Substitutions in a nanobody directed at a phage gp6-like head-tail connector protein

The nanobody covered a largely helical surface of the phage gp6-like head-tail connector protein, where basic side chains lay alongside aromatic and polar ones. All structures, and all changes in binding, came from computational prediction rather than laboratory measurement.

Target sequence: MLINIELIKQHCRIDHDSEDELLKQYESAAKKYIERQLDRNLYSDNVPEDDSKGLIAEPDIKQAMLMTIAHWYEHRESVVVGSITSTEIEEGVWRLIQPYRIMGV

Starting nanobody sequence: DVQLVESGGGLVQPGGSLRLSCAASGFTFSDYFMGWFRQAPGKEREFIGAIDYDGSLKFYAISEKGRFTISRDNSKNTLYLQMNSLRPEDTAVYYCAKADGLGFFEAEYYDYWGQGTLVTVSS

Backbone model:
Amino acid sequence: MLINIELIKQHCRIDHDSEDELLKQYESAAKKYIERQLDRNLYSDNVPEDDSKGLIAEPDIKQAMLMTIAHWYEHRESVVVGSITSTEIEEGVWRLIQPYRIMGV
Amino acid sequence: DVQLVESGGGLVQPGGSLRLSCAASGFTFSDYFMGWFRQAPGKEREFIGAIDYDGSLKFYAISEKGRFTISRDNSKNTLYLQMNSLRPEDTAVYYCAKADGLGFFEAEYYDYWGQGTLVTVSS
């Protein structure tokens, strides 16, 4: 995992352990989403030598992941009153991760 | 050009089962969340469920949890909906859709739709 499960629970205001496996799945899907937006694989510690486009997940990448996870968590069962829109989340995520993209040829 | 083609609809007795398929083409299927919606006569389009890139994460409307199972086979570019314990109120046109971003719970966040397949649950 790129993000500590306890930080995910703090961000989502979860005070129990009964959804830990679900939150790990959300973290995995959020990682994949950002990787697809950047066309780069994300790593916690070291980029493998054979992955020239690899990226260490810096704090703003992790924040973008947390925003994505929280958005999906709030929508997992029903309509959420007072939540920001998916468009606003997508814009916020893009602003955090955009500086890390590699421009193509 | 993106194409989504649903199939597997038909007439089924109450309590029966159906498996719907959605054949996808014109995009990299494994790069997107996919969703199922339905529209009953005189009603608005209703979210059924969504599935992530490799099928490891699935979301369902609360009312459908436990009866319907969404799945995907990325090697065949195909999305599935297994529907069990069907009831007359499940009668609708069922649509598959390609998500565009993070808002896959709402129809407005899907950019391409299939033509639909009709499911009729009646004795």

Residues were numbered sequentially along each chain, not by an antibody scheme. In the starting model, binder Asp31 (CDR1) and Asp54 (CDR2) formed salt bridges with target Arg36 and Lys32, respectively. From CDR3, Leu102 lay against target Tyr33, Thr68, Trp72 and Glu90, and Phe105 against target His75 and Arg76. Each design carried one substitution in the parent sequence, meaning the best-ranked nanobody at that point.

1. Applied to the parent sequence, Ser30Gly was predicted to be about neutral for binding and was not retained. Ser30 in CDR1 had hydrogen-bonded to target Arg36 through its backbone, whereas glycine only grazed that residue, suggesting that the bond contributed little.

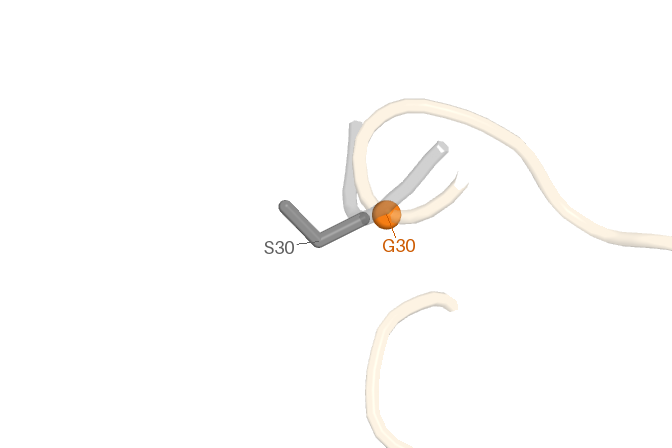
Ser30Gly, with no target residue near enough to draw; close-ups show old side chains in gray, new ones in orange and target residues in blue. Here and below, any dashes link polar atoms that lie close in one sampled model; the discussion ignores those that don't recur across predictions.

2. In the computational screen, Asp52Glu was predicted to weaken binding and was set aside. Asp52 in CDR2 had made marginal contact with target Lys32, and the variant could not be placed reliably. Since the charge was unchanged, the extra length may have been responsible.

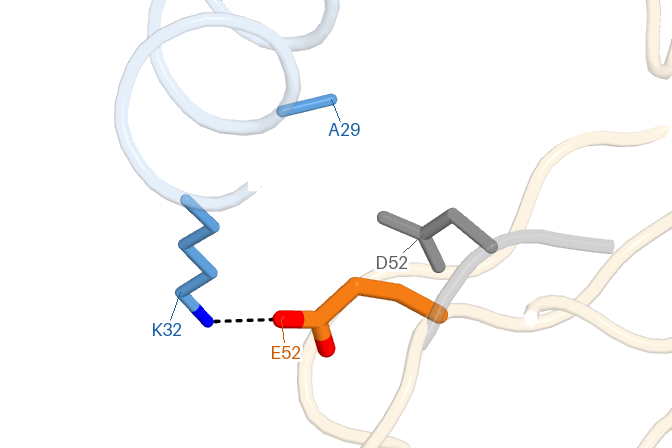
Asp52Glu beside target Ala29 and Lys32.

3. Against the parent sequence, Phe105Tyr won by a wide margin on predicted binding and was carried forward. The pose shifted, and the ring kept target His75 while exchanging Arg76 for His71, Val79 and Ile84. Binder Phe47 also reached target Val79, and binder Asp31 engaged target Arg36 more fully, although some other contacts lapsed. The added hydroxyl may have suited this partly polar patch, but it showed no hydrogen bond to the target in this model.

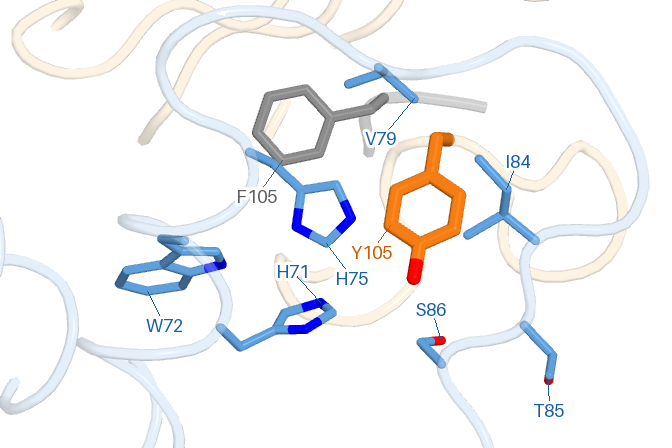
Phe105Tyr among target His71, His75, Val79 and Ile84.

4. Modelled in complex with the target, the Lys58Thr variant seemed a much weaker binder and was rejected. Lys58 in CDR2 had only brushed target Arg76, and threonine made no lasting contact. The cost was perhaps indirect, since binder Phe47, Leu57 and Phe59 lost their packing against target Val79, Trp72 and His75, respectively.

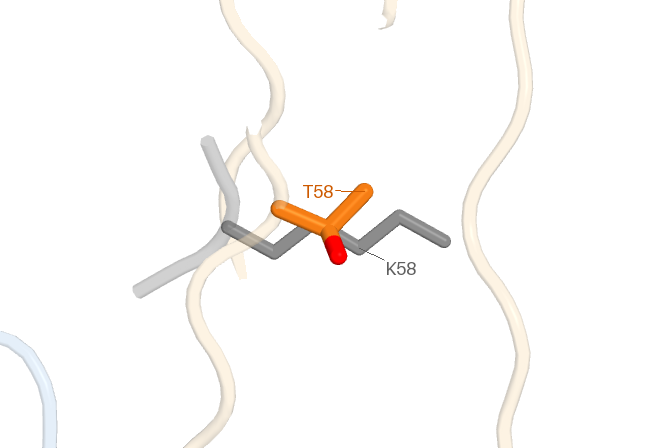
Lys58Thr, with no target residue close enough to show.

5. The computed verdict on Leu102Ser was far poorer binding, so leucine stayed. Leu102 had nestled among target Tyr33, Thr68, Trp72, Glu90 and Val93, with a backbone hydrogen bond to His71. The serine variant had no dependable pose, plausibly because a small polar group could not replace that hydrophobic packing.

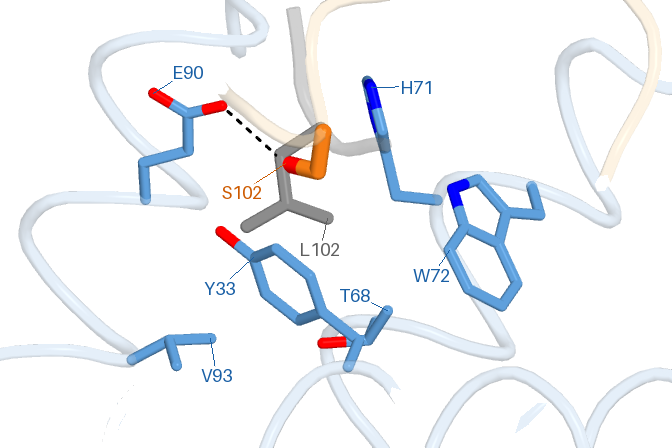
Leu102Ser among target Tyr33, Thr68, Trp72, Glu90 and Val93.

6. In the calculations, Tyr53Phe appeared to compromise binding and was dropped. This CDR2 ring still met target Lys32 and Tyr33 but no longer Ala29. Elsewhere, hydrogen bonds to target Val79 and His71 gave way to new ones with Ser86. The hydroxyl had shown no bond of its own to the target, so the contacts did not clearly explain the loss.

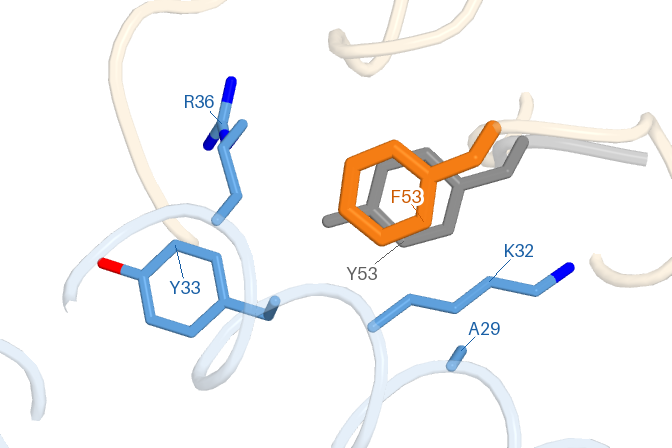
Tyr53Phe beside target Ala29, Lys32, Tyr33 and Arg36.

7. Introduced into the parent sequence, Glu106Ile strongly disfavored predicted binding and was discarded. Glu106 in CDR3 had rested on target Thr85 and hydrogen-bonded to the backbone of Thr85 and Ser86. An isoleucine side chain cannot accept such bonds, which may explain why no reliable pose emerged.

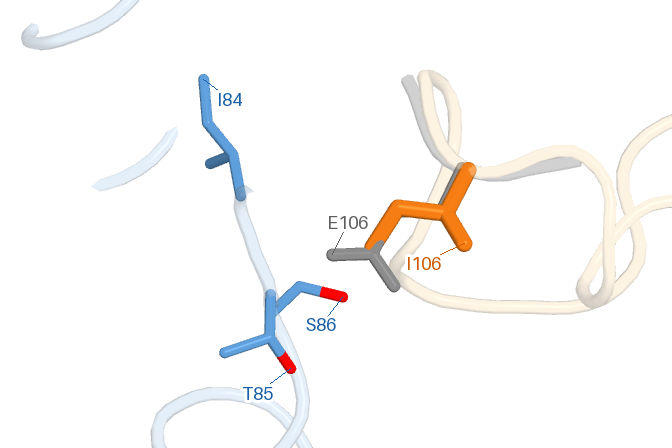
Glu106Ile, with the variant laid onto the parent pose, near target Ile84, Thr85 and Ser86.

8. The screen predicted that Ala99Leu would strengthen binding, and this design became the parent sequence. Neither residue at this CDR3 position touched the target consistently. Binder Ser56 and Leu102 gained hydrogen bonds to target Gln25 and Trp72, respectively, while CDR2 lost some packing and its Phe59 moved from target His75 to Arg76. The larger side chain may have acted indirectly, by supporting the loop.

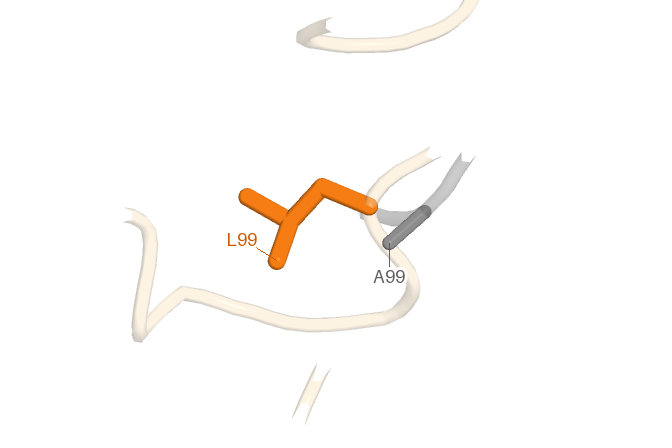
Ala99Leu, with no target residue within drawing range.

9. Compared with the parent sequence, Tyr53Met likely lost on computed binding and was not kept. Methionine lay against target Ala29 and Lys32, as tyrosine had. Binder Asp54 gained a salt bridge to target Lys32, but binder Asp31 lost its bridges to Lys32 and Arg36. Given the phenylalanine result, both ring and hydroxyl may have helped to position this region.

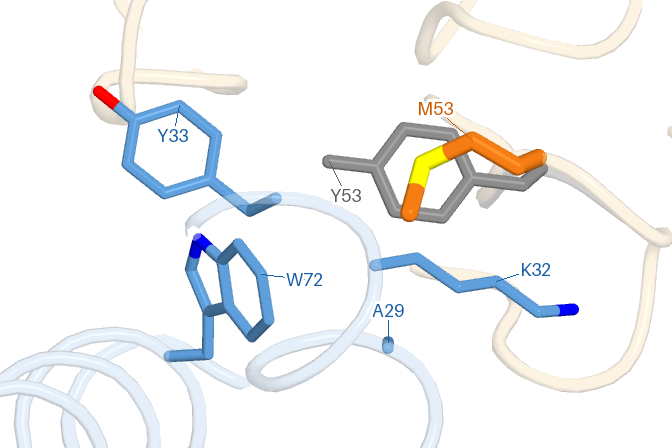
Tyr53Met beside target Ala29, Lys32, Tyr33 and Trp72.

10. The modelled Leu102Phe variant was seemingly a weaker binder, and the parent sequence stood. Phenylalanine kept target Tyr33, Thr68, Ile89 and Glu90 and added His71 and Ser86. However, it gave up packing with Trp72 and the backbone hydrogen bonds to Trp72 and Glu90, suggesting that the bulkier ring seated the loop less well.

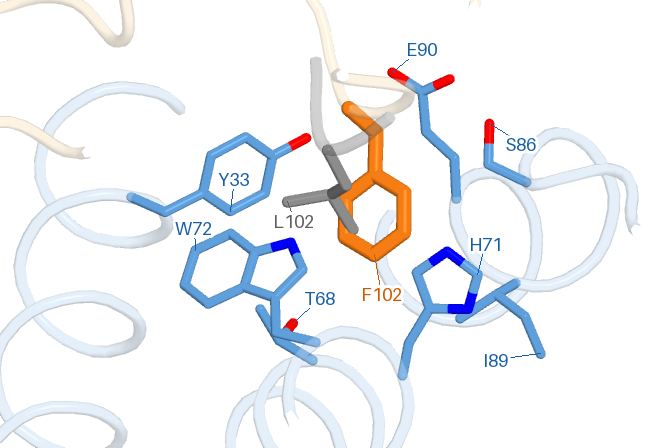
Leu102Phe among target Tyr33, His71, Trp72, Ile89 and Glu90.

11. For Leu57Trp, the prediction was much poorer binding, and the substitution was rejected. Leu57 in CDR2 had rested against target Gln25 and Tyr26, whereas the variant could not be positioned with confidence. The indole was probably too large to lie against this helix.

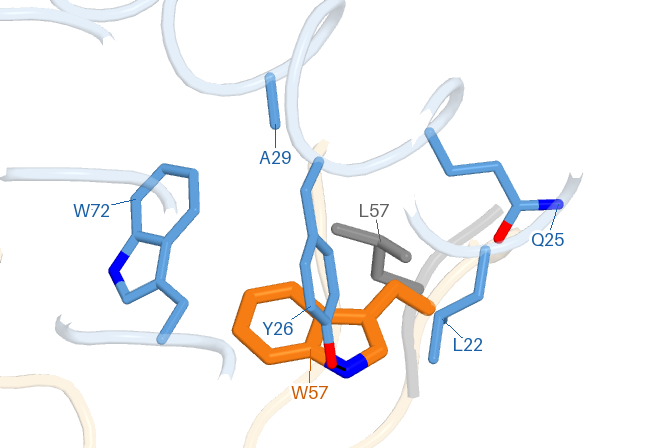
Leu57Trp near target Leu22, Gln25, Tyr26 and Ala29.

12. By computation, Ser56Leu appeared roughly neutral and was not adopted. Leucine preserved this CDR2 residue's packing with target Gln25 but not its hydrogen bond, and binder Asp31 lost its salt bridge to target Arg36. Those interactions were apparently dispensable here, or their loss was offset.

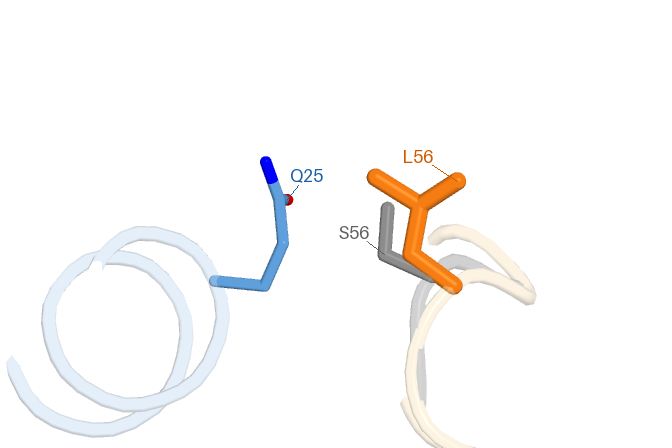
Ser56Leu beside target Gln25.

13. Applied to the parent sequence, Leu57Ile favored predicted binding and was carried forward. The pose shifted, and the side chain moved along the target helix from Gln25 and Tyr26 to Ser28, Ala29 and Lys32. Target Lys32 now formed salt bridges with binder Asp52 and Asp54 instead of Asp31. Isoleucine matches leucine in size but branches nearer the backbone, which may have allowed this arrangement without the bulk of tryptophan.

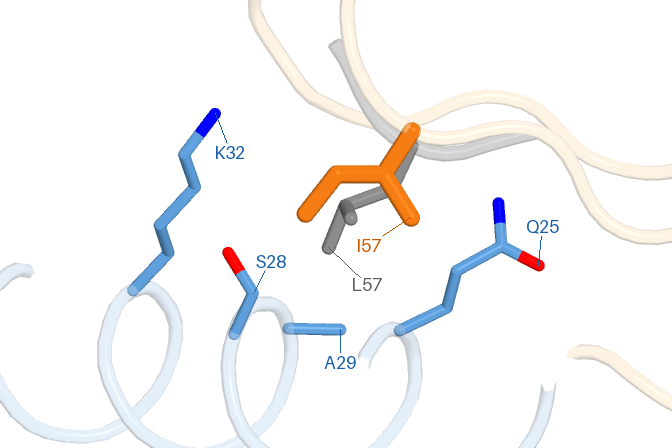
Leu57Ile, with the old binder laid onto the new pose, beside target Gln25, Ser28, Ala29 and Lys32.

14. In the screen, Tyr105Trp was predicted to weaken binding greatly and was discarded. In the parent sequence, Tyr105 now hydrogen-bonded to target Tyr26 and lay against Tyr26, Trp72, His75 and Arg76. Tryptophan kept only His75 of these, meeting His71, Val79 and Ser86 in a shifted pose. Binder Asp52 and Asp54 lost their bridges to target Lys32, so the larger ring seemed to disturb CDR2 as well.

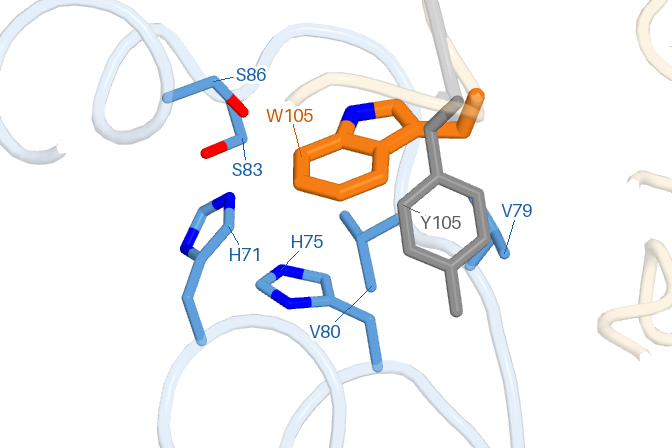
Tyr105Trp, with the old binder laid onto the new pose, near target His71, His75, Val79 and Ser86.

15. Against the parent sequence, Tyr105Met lost heavily on predicted binding and was set aside. The pose moved, leaving methionine against target His75 and Val79, and the salt bridges from binder Asp31 to target Arg36 and from binder Asp52 to target Lys32 broke. A flexible nonpolar chain apparently could not replace tyrosine's ring and its bond to target Tyr26.

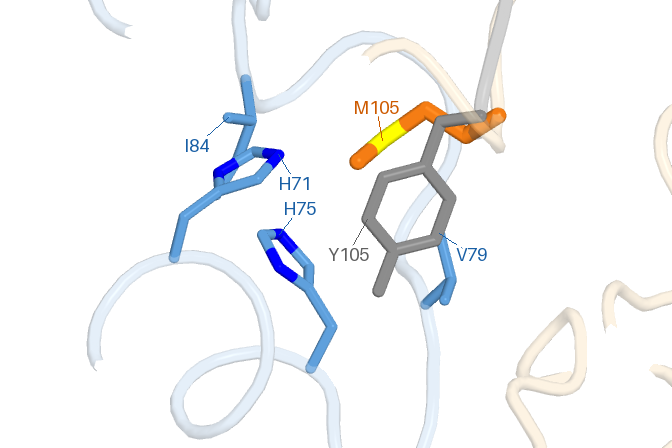
Tyr105Met, with the old binder laid onto the new pose, near target His71, His75, Val79 and Ile84.

16. Modelled on the current parent sequence, Leu102Phe seemed to give a far weaker binder and was not retained. The ring added target Thr68, His71, Trp72 and Ser86 to leucine's packing partners, Tyr33, Ile89 and Glu90. As in design 10, however, the backbone hydrogen bond to Glu90 disappeared, suggesting that fit mattered more than breadth of contact.

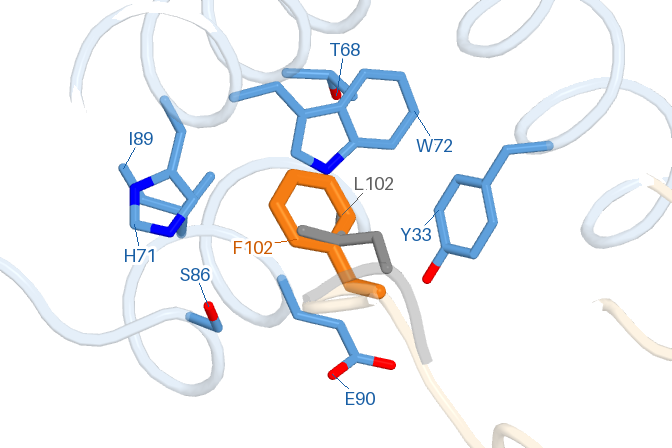
Leu102Phe among target Tyr33, Thr68, Trp72, Ser86 and Glu90.

17. The computed result for Leu102Asp was much poorer binding, and leucine was kept. In a shifted pose, aspartate still touched target Tyr33 and Glu90 and gained a hydrogen bond to His71, but lost Ile89 and the backbone bond to Trp72. Its carboxylate lay close to that of Glu90, so repulsion probably compounded the loss of hydrophobic packing.

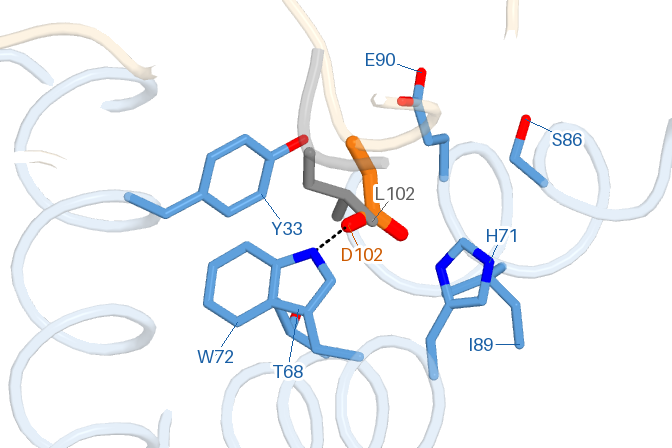
Leu102Asp among target Tyr33, His71, Trp72, Ile89 and Glu90.

18. According to the predictions, Glu106Gly appeared to compromise binding severely, and it was dropped. Glutamate had leaned on target His75 and hydrogen-bonded to Ser86, whereas glycine held no stable contact. A new backbone bond from binder Gly103 to target Ser86 did not compensate. As with isoleucine, losing the polar side chain was a plausible cause.

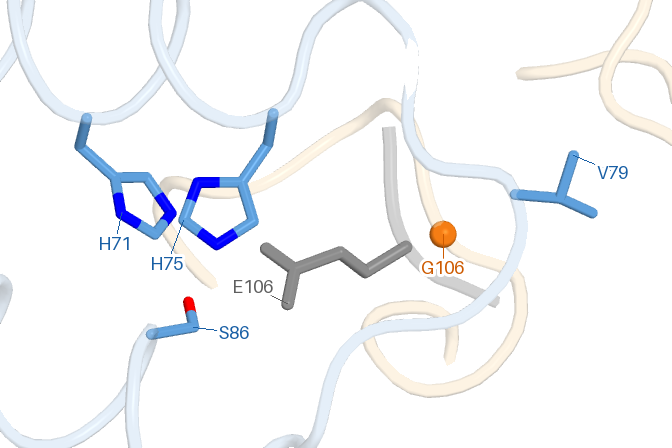
Glu106Gly near target His71, His75, Val79 and Ser86.

19. Made in the parent sequence, Tyr105Phe strongly disfavored modelled binding and was rejected. Phenylalanine kept target Trp72 and His75 but lost Arg76 and all contact with Tyr26, including the hydrogen bond. Binder Ile57 and Phe59 also lost some packing. This reversal of design 3 again pointed to the hydroxyl as the important feature.

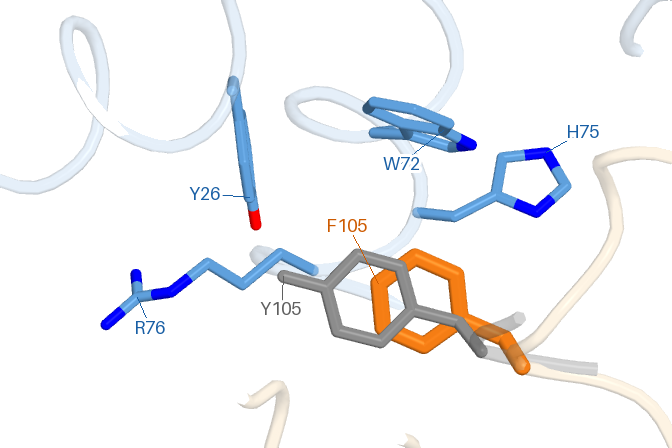
Tyr105Phe among target Tyr26, Trp72, His75 and Arg76.

The best-ranked sequence overall was design 13, which combined Phe105Tyr, Ala99Leu and Leu57Ile. It was predicted to bind far better than the starting nanobody, and its interface was modelled with confidence.

Final nanobody sequence: DVQLVESGGGLVQPGGSLRLSCAASGFTFSDYFMGWFRQAPGKEREFIGAIDYDGSIKFYAISEKGRFTISRDNSKNTLYLQMNSLRPEDTAVYYCAKLDGLGFYEAEYYDYWGQGTLVTVSS

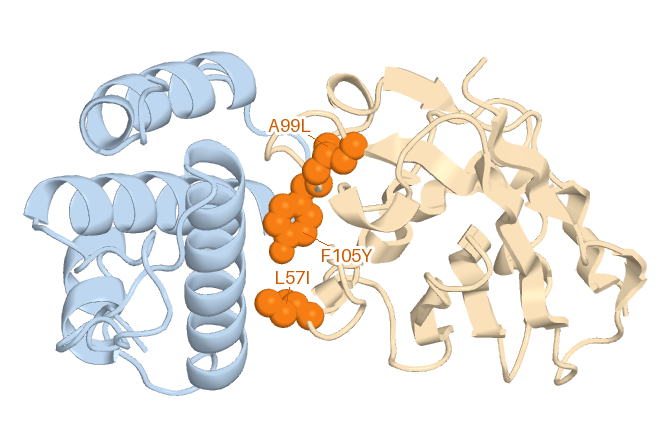
The whole final complex, with the target in pale blue, the binder in pale orange and the side chains changed by Leu57Ile, Ala99Leu and Phe105Tyr as orange spheres.

In CDR3, the predictions favored tyrosine at 105, with its ring against target Trp72 and His75 and its hydroxyl available to Tyr26. They also favored a medium-sized aliphatic leucine at 102 beside target Tyr33, Ile89 and Glu90, and a hydrogen-bonding glutamate at 106 near target Ser86. In CDR2, they preferred compact, branched Ile57 against the helix, with Tyr53 and the short acidic Asp52 at target Lys32. Binder Leu99 and Lys58 were favored despite little direct side-chain contact, while positions 30 and 56 tolerated the substitutions tried. The predictions argued against tryptophan at 57, a small polar, acidic or aromatic residue at 102, loss of the carboxylate at 106, and replacements lacking the phenol group at 53 or 105.